# Swaps in a minibinder against a tail assembly chaperone

A phenylalanine projects from a helix of the target, a tail assembly chaperone, into a site bordered by exposed strand edges. A 66-residue minibinder is modelled against this surface.

Target sequence: MSVRIDTTADLELGRYADDEWTNVASVRPALIAPIDLEDGRGARIRFNADLGAIADTAEVIVPFTDLAEFVDQVRDGDIDGFEDALDHLPPRGKSRKYIDAYTLGQVEARGRAE

Starting binder: RRFRFESEKGRSYVRLSNKGGTREPPVILGSDDPDILEIEIPNLKDPDDYYIVRVPLEDQLDVMRQ

This is the structural model for those sequences.
Amino acid sequence: MSVRIDTTADLELGRYADDEWTNVASVRPALIAPIDLEDGRGARIRFNADLGAIADTAEVIVPFTDLAEFVDQVRDGDIDGFEDALDHLPPRGKSRKYIDAYTLGQVEARGRAE
Amino acid sequence: RRFRFESEKGRSYVRLSNKGGTREPPVILGSDDPDILEIEIPNLKDPDDYYIVRVPLEDQLDVMRQ
């Protein structure tokens, strides 16, 4: 049994040029569904788009482990593990960069207290 | 600035189909907006060109929670 989740809006197809977004199309309908993979489960995103001579349809497969890692990295982009540890906050990031910085901040906080 | 994630072990891919067949190039995930998942779709006729599909990140998380 599979569950389908419609997007909250049309998908935007486009590209960046000099860090500016150029929209090429809005794609409807977008279909997002879980799919069984060899080593786990993932998300399948299927949409029809005119990609010029490349394709009439596109399908993206993202294993749930990749999606989780991506979300963790995006969440950690604006937080500073070193500062969190200095402020005596519990860790809120999961990336290696965040965890390493948090560990260093704990060492620094101990040094300041001593 | 633009975050990019290339899956080396996760087997993420894009399947592109037309009259000439099906291709499965590797996918790169990105984010220029923390609420949006950006997926690069390569132009197989020009290796320096690609398109981006922007998908609300919460919709993807809903699928994972199923």

Every structure and binding outcome here is computed, and none has been measured. Each trial swaps binder residues in the parent, the best design so far.

## Trial 1: G30->A

Q: What does a methyl group add beside that phenylalanine, target F70?

A: Predicted affinity increases greatly, and this becomes the parent. Both residues only graze F70, though binder S12 gains a backbone hydrogen bond to target D66. Alanine may help by stiffening its strand.

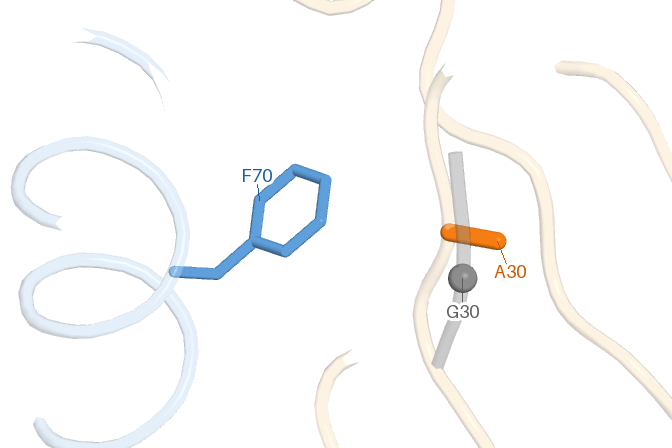
G30->A near target F70, with the old residue gray, the new one orange and the target blue. Throughout, dashed lines are the polar contacts of just the one model drawn; the discussion ignores those that don't recur across predictions.

## Trial 2: F3->I

Q: How does isoleucine compare with a ring against the target helix?

A: It comes out far behind in the prediction. F3 spans target F70, Q73 and V74, whereas I3 reaches only V74. The lost coverage probably matters in this pose.

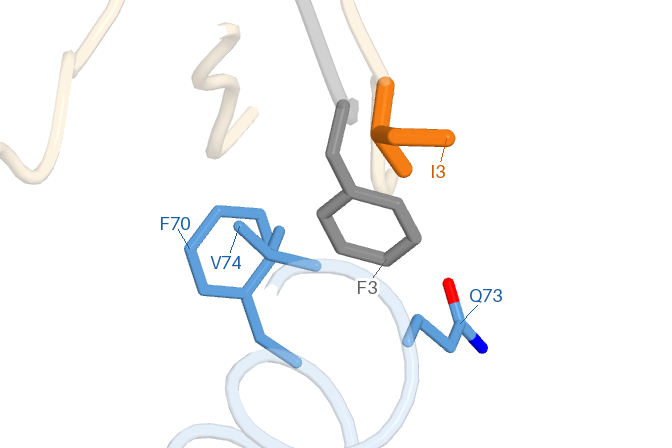
F3->I beside target F70, Q73 and V74.

## Trial 3: F3->I, D48->G, P56->K

Q: What if D48->G and P56->K accompany that isoleucine?

A: Predicted binding is again much weaker. The pose shifts, but I3 still reaches only target V74. Loop residue G48 brushes target Y16, and K56, like the proline, finds no lasting partner.

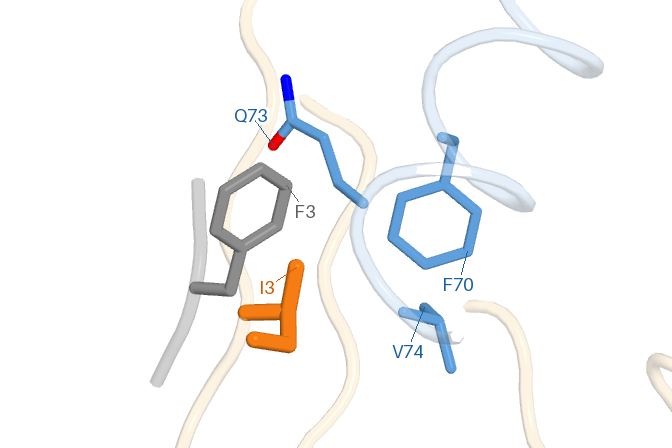
F3->I in this variant, with target F70, Q73 and V74.

## Trial 4: F3->I, P25->A, P56->K

Q: What if its companions are P25->A and P56->K?

A: This design is predicted to bind more tightly, and all three swaps enter the parent. In a shifted pose, I3 meets target Q73 and V74. K56 pairs its backbone with target D6 and rests against D6 and A9, while position 25 stays off the interface.

Replacing proline frees a backbone NH, which may favor strand pairing. Yet I3 and K56 also appear in trial 3, so the gain belongs to the combination.

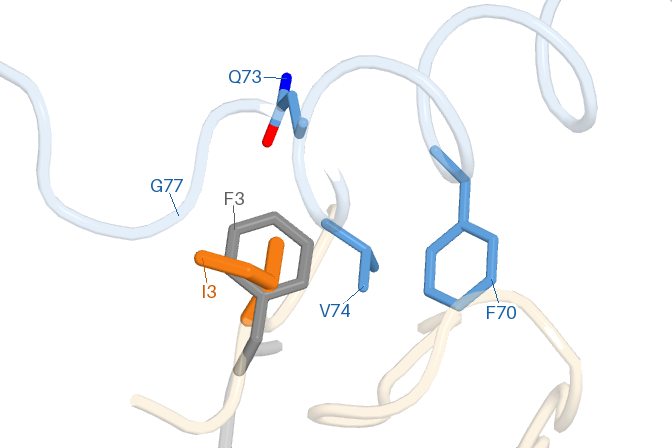
F3->I with target F70, Q73, V74 and G77.

## Trial 5: Y13->F, N43->V, Y51->N

Q: What follows from replacing two tyrosines and a loop asparagine?

A: Predicted affinity decreases. Y51 lies against target L13, R15, L51 and I54 and hydrogen-bonds to the G52 backbone. N51 manages only L13 and a hydrogen bond to R15. V43 loses target I54, while F13 preserves the contacts with target I61. Thinner packing around I54 is a plausible cause.

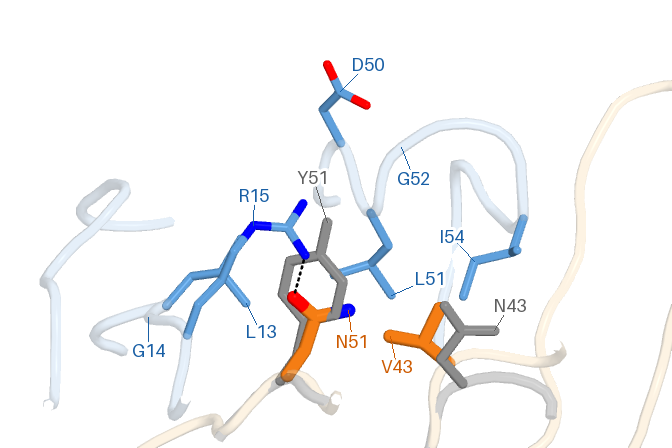
Y51->N and N43->V near target L13, R15, L51, G52 and I54.

## Trial 6: E58->L

Q: Does this loop position need its charge?

A: Leucine is predicted to be tolerated, with little change, and the parent stays. Both residues pair with the backbone of target R4 and lean on R4 and D6, suggesting that the charge contributes little.

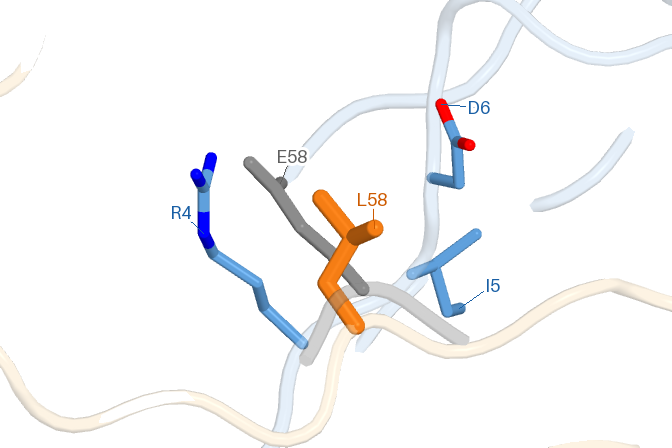
E58->L alongside target R4, I5 and D6.

## Trial 7: D33->N, L37->K, L57->G

Q: How does the binder respond to replacing an aspartate and two leucines?

A: It is predicted to bind far more weakly. The pose moves, K37 loses target F70, G57 loses target V3 and I5, and N33 gives up a faint contact with target V74. Removing two hydrophobic anchors probably explains much of this.

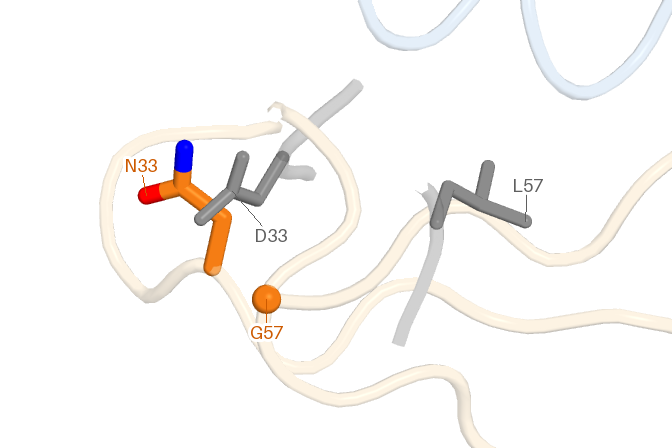
L57->G and D33->N, with the old binder laid onto the new pose.

## Trial 8: D49->P, R54->K, L57->A

Q: What do these swaps in and around the binder's last strand do?

A: Together they are predicted to be damaging. P49 touches target R15 but cannot keep the salt bridge, and A57 falls short of target V3 and I5. K54 retains backbone pairing with target E12 and adds packing against E12 and W21, making it the less likely cause.

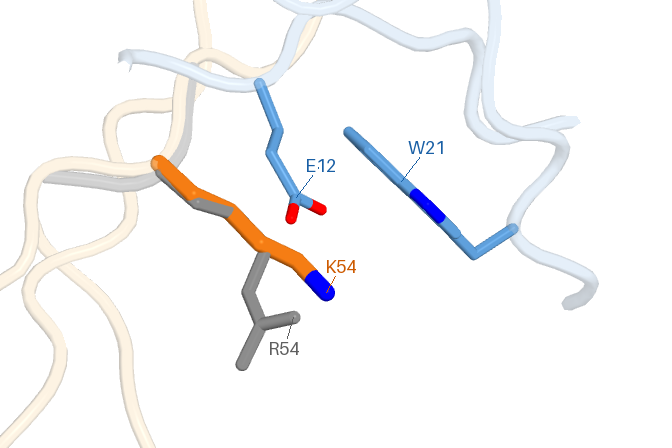
R54->K beside target E12 and W21.

## Trial 9: S12->M, I36->V, V55->S

Q: What happens when one strand residue grows and two shrink?

A: The variant comes out behind in the prediction. M12 trades a hydrogen bond to target D66 for contact with V62 and P63, and V36 loses a glancing touch on target F70. V55 nestles among target I5, L11 and I45, whereas serine only skims D10 and L11 and seems too small and polar there.

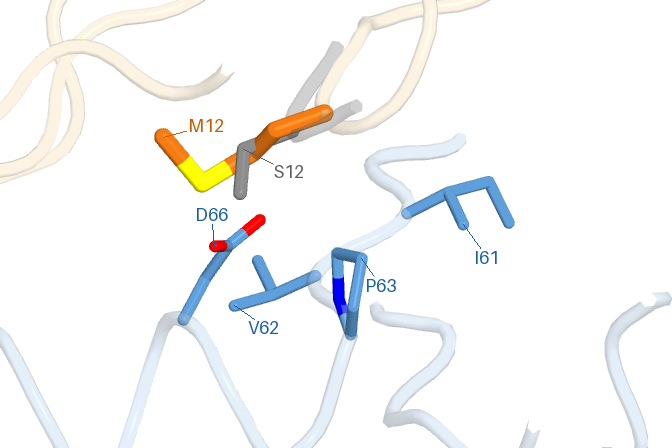
S12->M near target I61, V62, P63 and D66.

## Trial 10: Y13->R, D48->G, Y51->F

Q: How do arginine and phenylalanine fare at the tyrosine positions, alongside D48->G?

A: Predicted binding is weaker. R13 keeps backbone pairing with target I61 but loses the packing, and G48 loses light contacts around target A17. Lacking a hydroxyl, F51 cannot bond to target G52 and settles against V24 and L51. That hydroxyl may position the ring, though no trial isolates it.

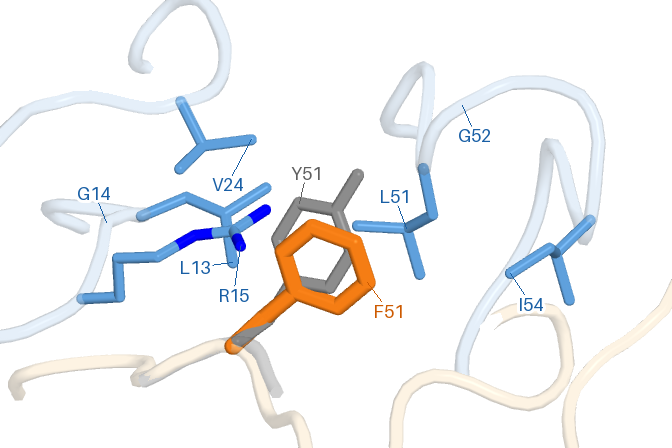
Y51->F among target L13, R15, V24, L51, G52 and I54.

## Trial 11: L16->F

Q: What does a larger hydrophobic side chain do on this strand?

A: Predicted affinity decreases. F16 keeps target I54, A55 and A58 and adds L51, but the binder loses contacts elsewhere with target D66, Q73 and V74. The extra bulk may ease it away from the helix.

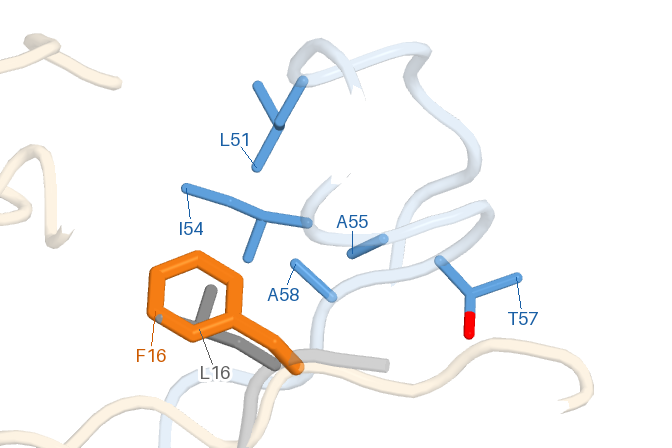
L16->F against target L51, I54, A55 and A58.

## Trial 12: Q60->R

Q: What about arginine in the loop near the target's N-terminus?

A: Predicted affinity is essentially unchanged, so Q60 stays. Both residues lie against target R4. R60 adds a backbone hydrogen bond with target S2, to no evident benefit.

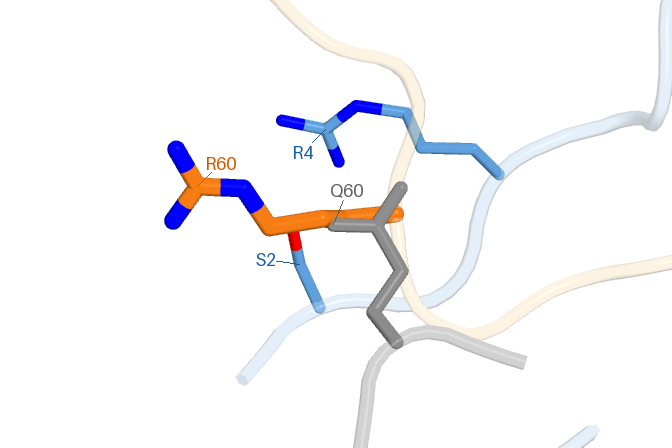
Q60->R near target S2 and R4, with the old binder laid onto the new pose.

## Trial 13: D32->P

Q: How does this loop take a proline?

A: The swap is predicted to be damaging. A marginal contact moves from target V74 to Y16, which explains little. Nearby, binder L29 loses target D66 and binder P34 loses target V74, so proline may reshape the loop.

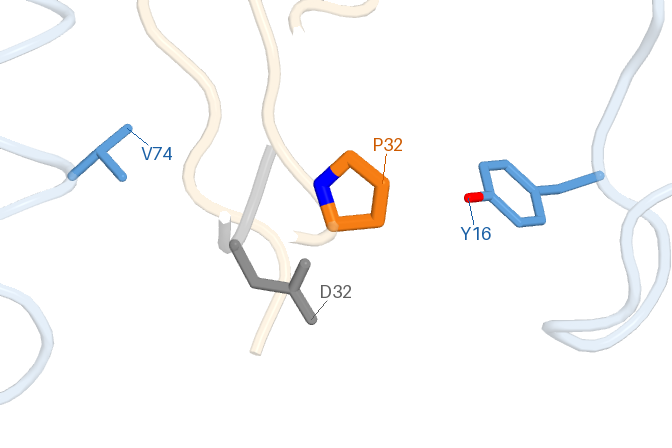
D32->P with target Y16 and V74.

## Trial 14: I52->T

Q: Can threonine stand in for this strand's isoleucine?

A: The variant is predicted to bind more weakly. Both residues pair with the backbone of target G14 and touch W21, but binder Y50 loses its pairing and packing with target Y16. A smaller, polar side chain may seat the strand less securely against the tryptophan.

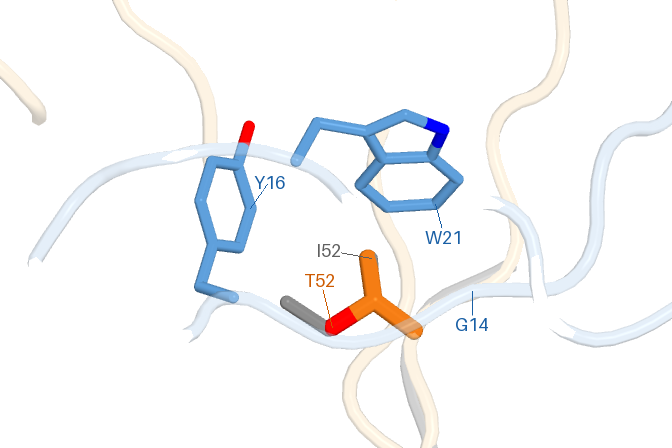
I52->T beside target G14, Y16 and W21.

## Trial 15: S12->H, R15->N, K19->Y

Q: What comes of these swaps along and just beyond the second strand?

A: The design falls far behind in the prediction and cannot be placed reliably. In the parent, binder S12 hydrogen-bonds to target D66, binder R15 forms backbone bonds and a salt bridge with target E59, and K19 grazes target D56. Asparagine lacks the charge for that bridge, but the new contacts are unknown.

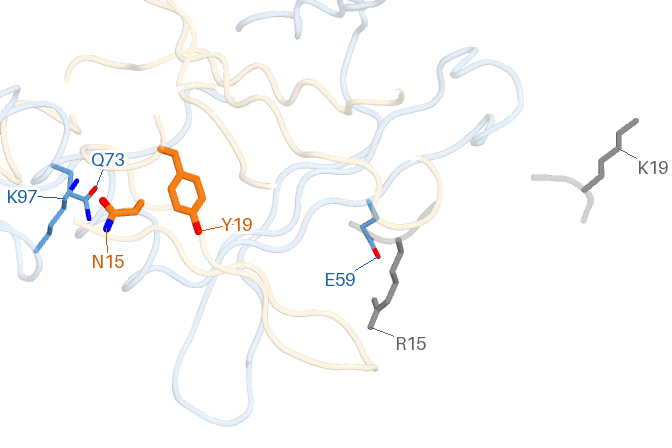
R15->N and K19->Y laid onto the parent's pose, with target E59, Q73 and K97.

## Trial 16: Y13->K, A30->W, V55->K

Q: What is the effect of two lysines and a tryptophan in the strands?

A: Predicted affinity decreases sharply. K13 keeps its contacts with target I61, and W30 still only brushes target F70. K55 keeps target L11 but exchanges I5 and I45 for I32. A charge in that hydrophobic patch is probably costly, though tryptophan's bulk may contribute.

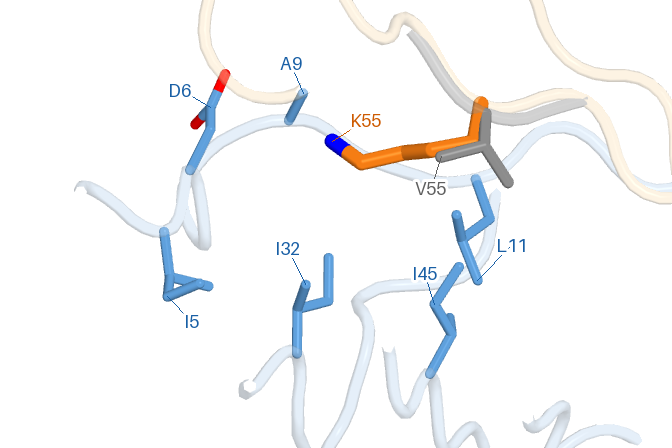
V55->K among target I5, L11, I32 and I45.

## Trial 17: L29->P

Q: What does proline do in the third strand?

A: Predicted binding is far weaker, and no dependable pose emerges. L29 covers target V62, D66 and F70. Proline has neither its reach nor its backbone NH, so it may disrupt both packing and fold.

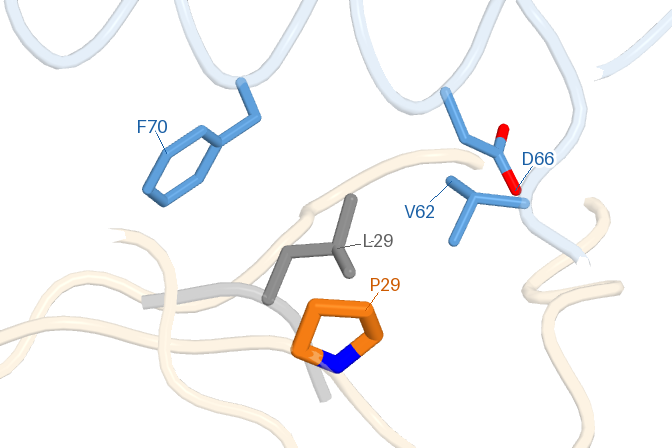
L29->P with target V62, D66 and F70.

## What this target wants

The best design comes from trial 4 and carries F3->I, P25->A, G30->A and P56->K.

Its sequence: RRIRFESEKGRSYVRLSNKGGTREAPVILASDDPDILEIEIPNLKDPDDYYIVRVKLEDQLDVMRQ

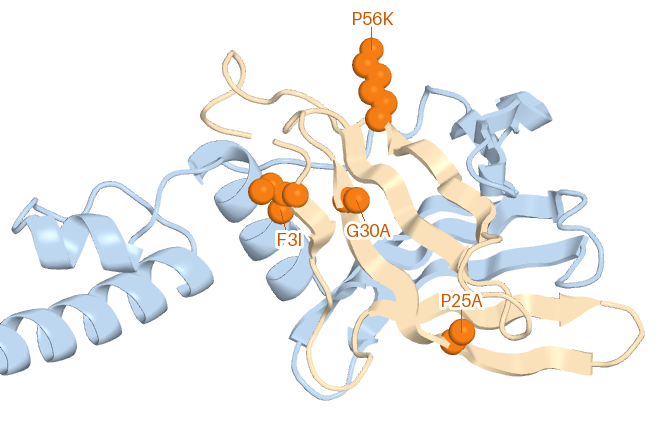
The final complex, with the target pale blue, the binder pale orange and side chains that differ from the start as orange spheres.

The predictions favor backbone pairing on two fronts: binder residues 13 to 17 along target D56 to I61, and binder residues 50 to 58 along target E12 to Y16 and R4 to D6.

They also favor hydrophobic side chains of fitting size: L29 and L37 at target F70, L16 at target A55 and A58, I52 at target W21, and V55 and L57 around target I5. Alanine is preferred to glycine at 30, and tyrosine at 51 offers both a ring and a hydrogen bond. Binder S12, R15 and D49 supply polar partners for target D66, E59 and R15, respectively. Several of these preferences rest on grouped swaps, and I3 comes out ahead only with A25 and K56.

Positions 58 and 60 tolerate the swaps tried. The predictions argue against proline at 29 or 32, extra bulk at 16, polar or charged replacements for the hydrophobic anchors, and a shortened side chain at 57.